A helical minibinder for a Cereibacter head decoration protein

The target is a head decoration protein from Cereibacter, or possibly one domain of it.

Target sequence: MAPLIKPPSLGDLVKYELEPNFTRETVTLRAGTAYPLGAVLGLVATGPDAGRFAFAADEAETGETAAAAVLLEPVDATEGERRGTVLRRGPAILSRAELVFDPSLGDESQRAGRIAELTDLGLVVRETA

Its binding site is a largely hydrophobic patch formed by Y16, L18, F22, P91, A92, I93 and V124, with the charged E19, D120 and R126 around it. The binder is a helical protein of 89 residues.

Starting sequence: DELEELIDEIEKWIKKIVKADSKEEAKEYIQKAKNVAKKIENVKIQKMYLSLLQFLYLLVEDDFDPEEFKGPVIFKAFNIVKEFLEKHQ

Structure prediction before any mutation:
């Protein structure tokens, strides 16, 4: 295994945020996954987990396909749903390099589509080296 | 009302930012809007508009492209702030 390096920080992900009291919310993350800081999340629309957030996925019968939030802290929900703080809306500027996408979004056009959806929320994603 | 007039003037400068042909023009218009925002007496409202204008400045500085720097993103940010202030007066 490679040596540990400094884990991503909130300051690496969020380059500008107008007002945390407005742009952030506490939400519930669907059980079954550990979500890293920077996870691009969608809103579960149907089923027993409706109203929870999970990775925005390429195809999901329960509806979490559009990007709806970005996770601002790591949340380990593998053994049960957990609360987490998300960036729910802008104005804010995010680092592209620090976003983490569901593995089903393997194509750059799929990831770009989710970034466009974040832009619709006022979350501007900027390229960084 | 005096606050409404100041906000309308800020919006007019924001419209000019959208149509700017260069970084230098956009920054000039942002500074003009900041000068108007500084006249707002309510400190919370003033700070929020100055923060919005700083957001626009950062967008102009890093990613300015007249063809991609379209009005919808800027106007969305302005409207988001306006709605926030109306809900949390």
């Amino acid at each position: 295994m490679a040596p540990l390096i400094k884990p991503p920080s909130l300051g690496d992900l969020v380059k500008y945020e107008l007002e945390p009291n407005f742009t952030r919310e506490t939400v519930t993350l669907r059980a079954g996954t550990a979500y890293p800081l920077g996870a691009v999340l969608g809103l579960v629309a149907t089923g027993p987990d409706a109203g929870r957030f999970a990775f925005a996925a390429d195809e999901a019968e329960t509806g979490e396909t559009a990007a709806a939030a970005v996770l601002l802290e790591p949340v380990d929900a593998t053994e049960g749903e957990r609360r987490g703080t998300v960036l729910r809306r802008g104005p804010a500027i995010l680092s592209r390099a620090e976003l983490v996408f569901d593995p089903s979004l393997g194509d750059e056009s799929q990831r770009a589509g989710r970034i466009a959806e974040l832009t619709d929320l006022g979350l501007v994603v900027r390229e960084t080296a | 009302d005096e606050l409404e007039e100041l906000i309308d003037e800020i919006e007019k400068w924001i419209k000019k930012i959208v149509k700017a042909d260069s970084k230098e023009e956009a920054k000039e218009y942002i500074q003009k809007a900041k000068n108007v925002a500084k006249k707002i007496e309510n400190v919370k409202i003033q700070k929020m508009y100055l923060s919005l204008l700083q957001f626009l400045y950062l967008l102009v500085e890093d990613d300015f492209d007249p063809e991609e720097f379209k009005g919808p993103v800027i106007f969305k940010a302005f409207n988001i702030v306006k709605e926030f202030l109306e809900k949390h007066q």

From the binder's third helix, M48, S51, F55, L58 and L59 cover much of the patch, while D62 forms a salt bridge with target R126. From its fifth helix, K76 pairs with target D120, and A77, I80, V81 and F84 lie over target P91, F22 and L18.

All structures and effects on binding here are computed predictions, not measurements. Each variant is built on and compared with the template, the best design up to that point. Mutations always refer to the binder.

With F55->M, the modelled interface deteriorates. F55 rests against target Y16, P91, A92, I93 and V124, whereas the methionine variant cannot be placed reliably on the target. A flexible chain probably fills this broad hydrophobic surface less well than a flat ring.

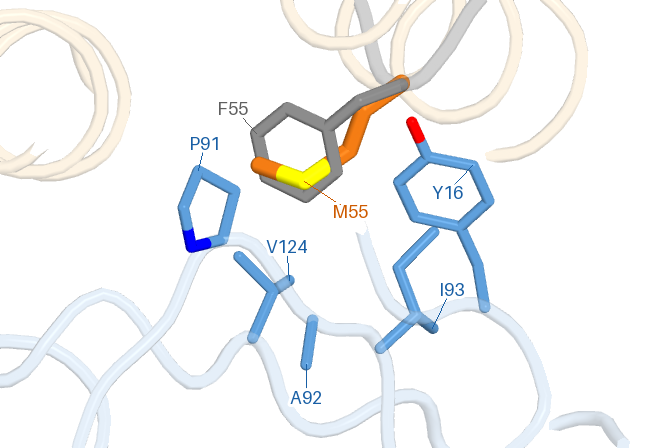
F55->M beside target Y16, P91, A92, I93 and V124, with the old side chain in gray, the new one in orange and target residues in blue. In every panel, a dashed line is a polar contact in that particular model; the text follows the consensus of the predictions, so the two can differ.

The modelled interface deteriorates with L59->G/D63->G/K76->A, and the binding mode becomes uncertain. The variant removes the leucine that covers target I93 and V124 and the lysine that pairs with D120. Loop residue D63 has no lasting contact to lose. Either missing interface side chain could be responsible, as could the flexibility of the glycines.

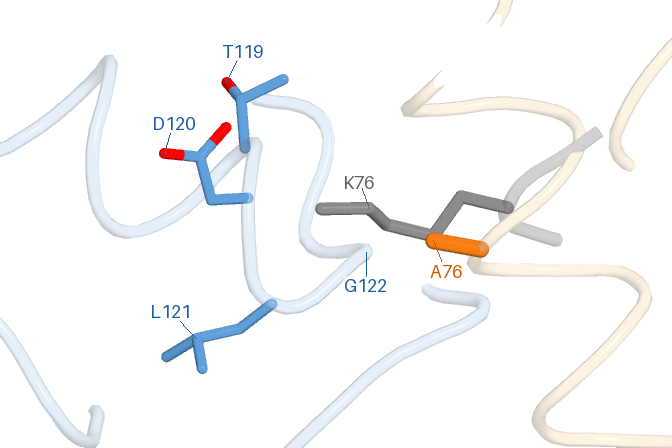
K76->A near target T119, D120, L121 and G122.

L52->M makes the modelled interface deteriorate, leaving no dependable docked structure. L52 only grazes target Y16 and L18, so its contacts do little to explain this. Its branched shape may help support the neighbouring interface residues.

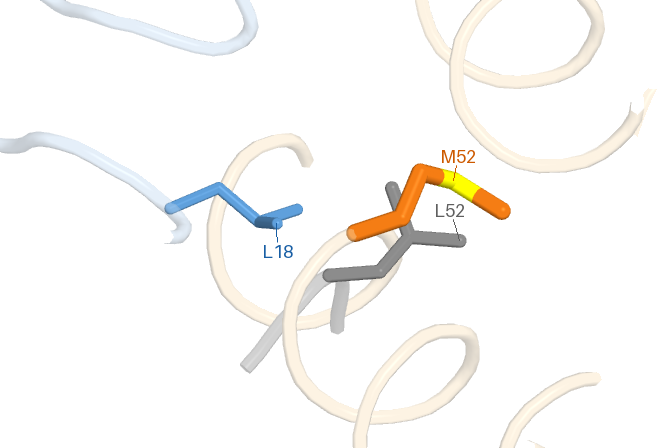
L52->M next to target L18.

For K44->H/F64->L/F84->H, the modelled interface improves greatly, and this variant becomes the template. Position 44 makes no steady contact before or after, L64 newly brushes target R126 and E127, and H84 sits against F22 as the phenylalanine did. A smaller, more polar ring may suit the edge of the patch, but these modest changes do not account for so large a gain, and no single mutation can be credited.

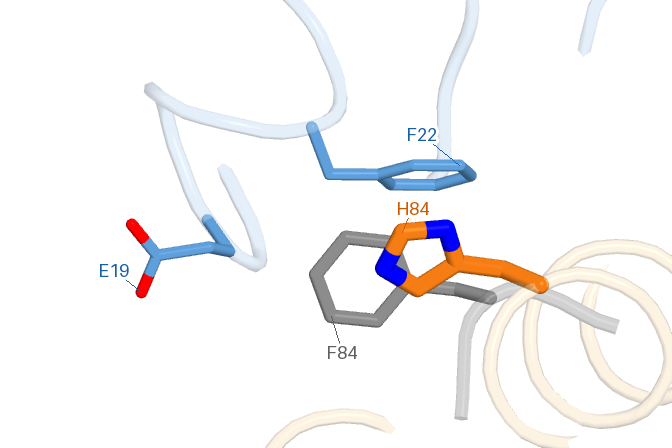
F84->H with target E19 and F22.

S51->G/D62->E/V73->A improves the modelled interface, and all three mutations are carried forward. G51 keeps the backbone hydrogen bond to target Y16 but gives up serine's contact with L18. E62 retains the salt bridge to R126, and A73 skims T119 but no longer V124. Elsewhere, K76 loses its hydrogen bond to the D120 backbone and A77 leaves P91. The gain is not evident from these contacts, though smaller side chains and a longer acid might let the helices settle more comfortably.

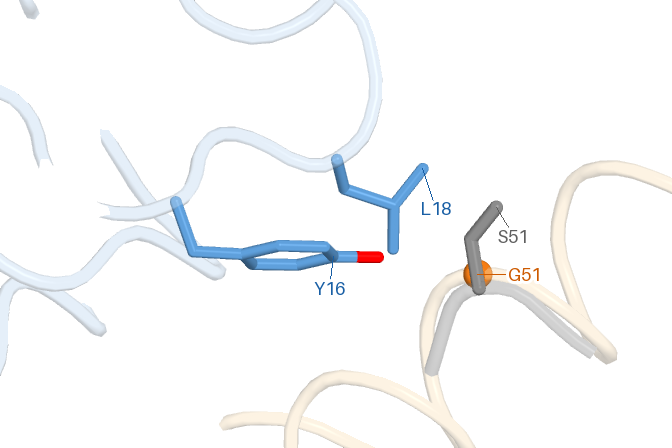
S51->G beside target Y16 and L18.

Under L52->V/F55->I/K76->A, the modelled interface deteriorates sharply. V52 loses a faint contact with target L18, I55 no longer reaches A92 or V124, and A76 touches D120 without a salt bridge. Binder M48 also leaves E19. New contacts from binder A73, A77 and I80 to target T119, P91 and L121, respectively, apparently cannot make up for a thinner hydrophobic centre and a missing charge pair.

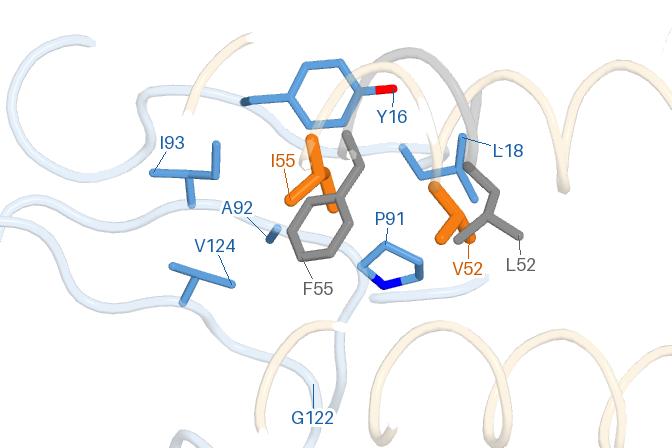
F55->I/L52->V facing target Y16, L18, P91, A92, I93 and V124.

G51->I/L59->F/I80->A brings a large deterioration of the modelled interface, with no trustworthy placement of the binder. In the template, G51 lies close enough to hydrogen bond with target Y16, L59 covers I93 and V124, and I80 meets F22. The variant plausibly crowds the first two spots while leaving a gap at the third.

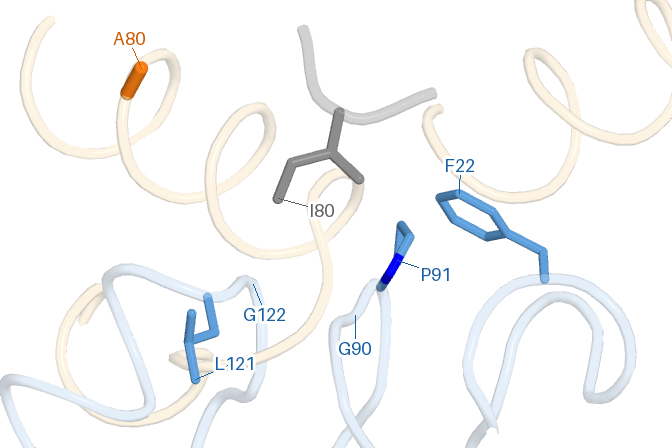
I80->A near target F22, P91 and L121, with the variant overlaid on the template's pose.

With Q54->K, the modelled interface improves, and the lysine joins the template. Both side chains lie against target Y16. Lysine's long hydrocarbon stem and positive tip can suit an aromatic ring, which may be the reason, although no new contact appears to confirm it.

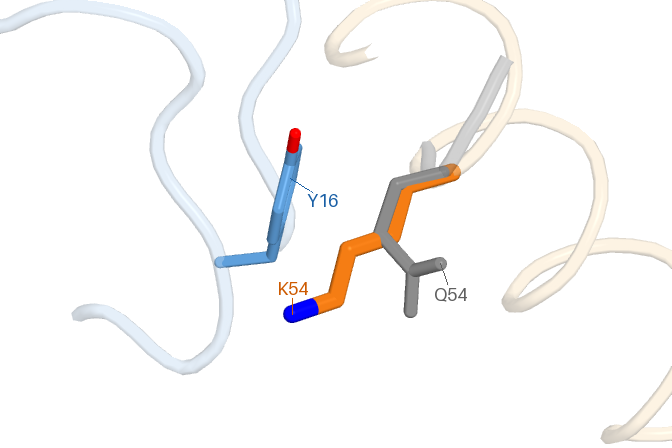
Q54->K alongside target Y16.

F55->M/P66->E/K76->N causes the modelled interface to deteriorate. M55 keeps most of the ring's partners but misses target V124. N76 trades the D120 salt bridge for a hydrogen bond to the T119 backbone, and position 66 stays off the interface. Binder L58 loses I93, while L52 gains P91 and A73 gains T119 and V124. The result agrees with the cost of F55->M alone, though the lost charge may contribute.

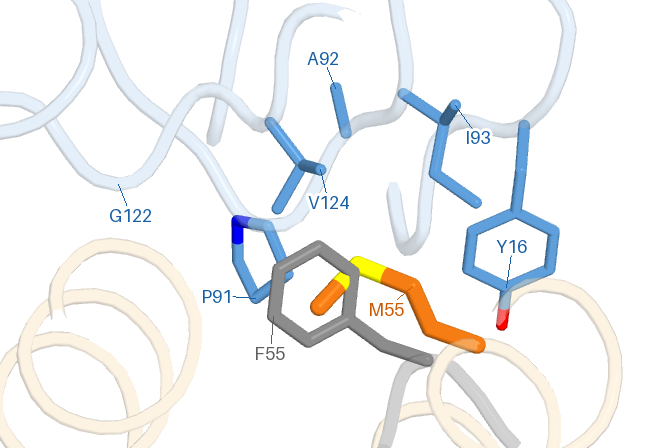
F55->M among target Y16, P91, A92, I93, G122 and V124.

The modelled interface deteriorates heavily with V18->L/F55->M/H88->N. Binder positions 18 and 88 have no steady target contact in either form. Once more M55 falls short of target V124, L58 leaves I93 and L52 gains P91. K76 also loses its salt bridge to D120 without being mutated. This suggests that replacing F55 disturbs the wider interface, although the other mutations could act through the binder's fold.

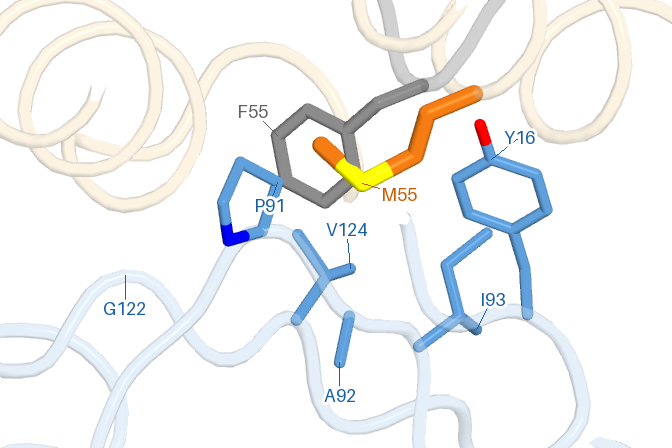
F55->M shown with target Y16, P91, A92, I93, G122 and V124.

L59->Y/E68->K/K76->R leads to a deterioration of the modelled interface. Y59 holds on to target V124 but loses I93, and R76 hydrogen bonds to the D120 backbone in place of the salt bridge. Position 68 remains out of contact. It seems that a larger ring need not cover more of the patch, and that keeping a positive charge does not guarantee the same pairing.

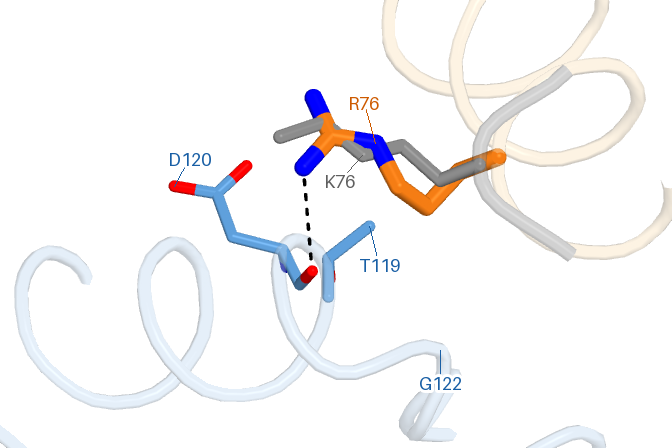
K76->R close to target T119, D120 and G122.

With M48->E/K54->N/F55->H, the modelled interface deteriorates severely, and the binder's position is unresolved. In the template, M48 covers target L18 and F22, K54 lies along Y16, and F55 fills the centre. Putting an acid and shorter polar groups against these surfaces probably sacrifices hydrophobic contact and buries atoms that prefer water.

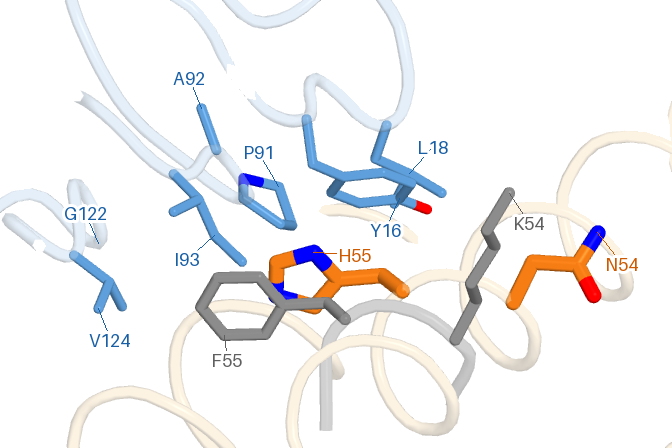
F55->H/K54->N opposite target Y16, L18, P91, A92, I93 and V124.

Under H84->W, the modelled interface deteriorates. Tryptophan rests on target F22 just as histidine does, so its extra bulk finds no new partner. A compact ring may simply fit this edge better.

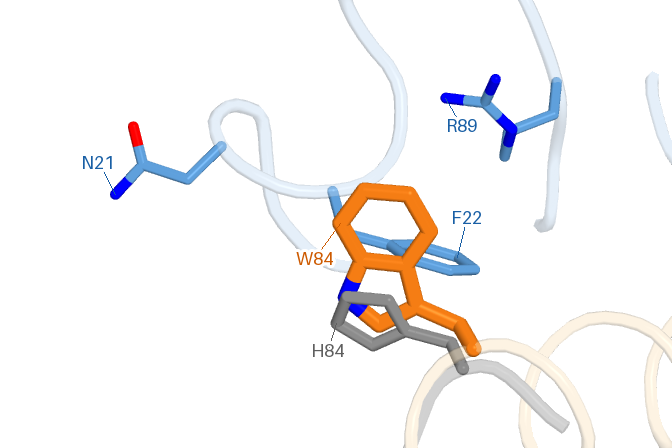
H84->W beside target N21, F22 and R89.

D65->G leaves the modelled interface essentially unchanged, and the template keeps its aspartate. Neither residue makes steady contact with the target from this loop, which fits the neutral result.

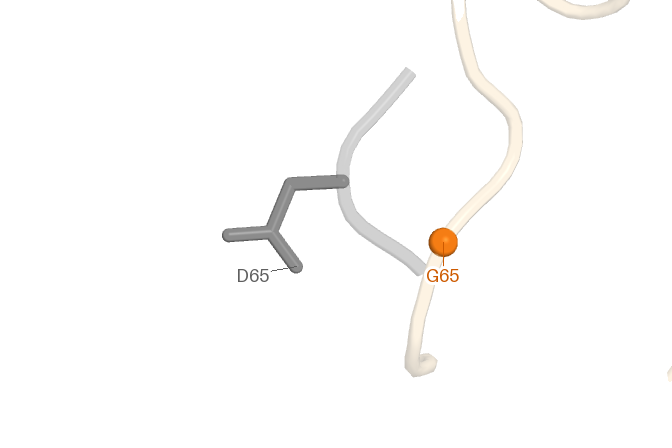
D65->G, with no target residue near enough to be drawn.

For M48->Q/L59->F/E62->D, the modelled interface deteriorates markedly, and no convincing complex emerges. Glutamine brings a polar group to the spot where M48 covers target L18 and F22, and phenylalanine adds bulk where L59 meets I93 and V124. Aspartate shortens the side chain with which E62 engages R126. Since D62 forms that salt bridge in the starting design, the other two mutations are likelier suspects, but none is tested alone.

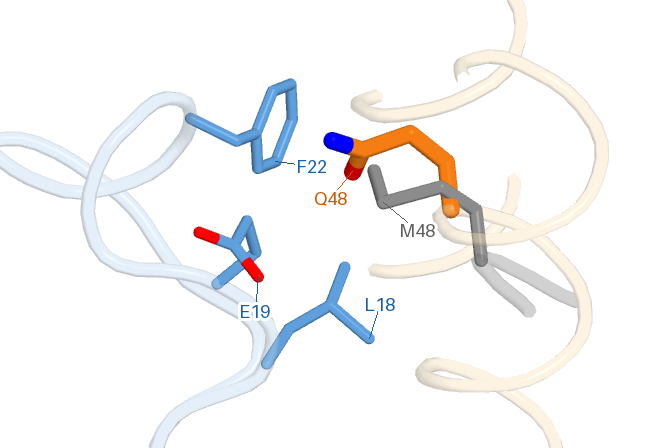
M48->Q near target L18, E19 and F22.

L52->A/K54->L/K76->G produces a steep deterioration of the modelled interface and an uncertain binding mode. It trims a leucine that lightly touches target L18 and P91, replaces the lysine on Y16, and removes the charged partner of D120. Glycine may also loosen the fifth helix, and these effects cannot be separated.

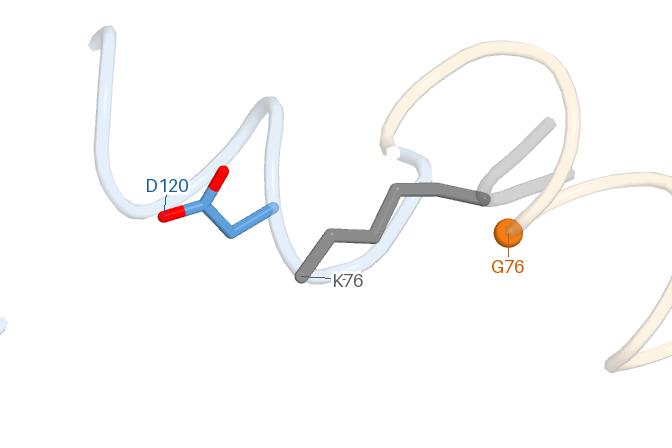
K76->G next to target D120.

The best design is the template carrying K44->H/S51->G/Q54->K/D62->E/F64->L/V73->A/F84->H. Its modelled interface improves greatly on the starting one and is predicted with confidence.

Final sequence: DELEELIDEIEKWIKKIVKADSKEEAKEYIQKAKNVAKKIENVHIQKMYLGLLKFLYLLVEEDLDPEEFKGPAIFKAFNIVKEHLEKHQ

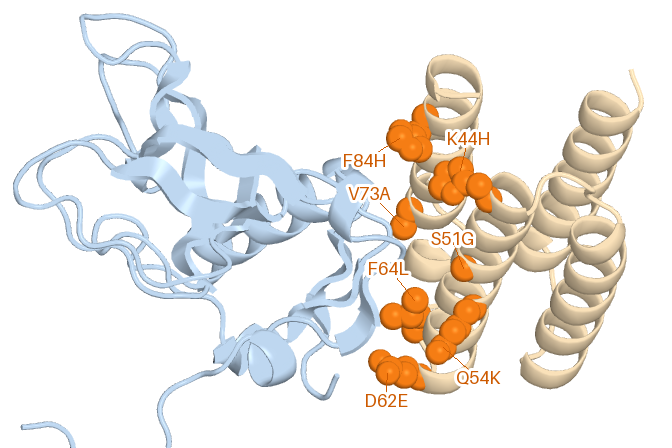
The final complex, with the target in pale blue, the binder in pale orange and the side chains that differ from the start as orange spheres.

For this target, the predictions favor a hydrophobic centre built around binder F55, whose ring spans target Y16, P91, A92, I93 and V124. Medium-sized nonpolar side chains surround it: L58 and L59 over I93, M48 over L18 and F22, I80 over F22 and L121, and V81 over P91. Around that centre, they favor lysine at binder position 54 along target Y16, a compact histidine at 84 against F22, and salt bridges from E62 to R126 and K76 to D120. Glycine at 51 accommodates the backbone hydrogen bond to Y16, though it and E62 are supported only as part of a combined change.

The clearest things to avoid are methionine at 52 or 55 and tryptophan at 84, each unfavorable on its own. From combined mutations, the predictions also argue, less directly, against other replacements of F55, aromatic rings at 59, polar residues at 48, bulk at 51, trimming I80 and giving up the lysine at 76.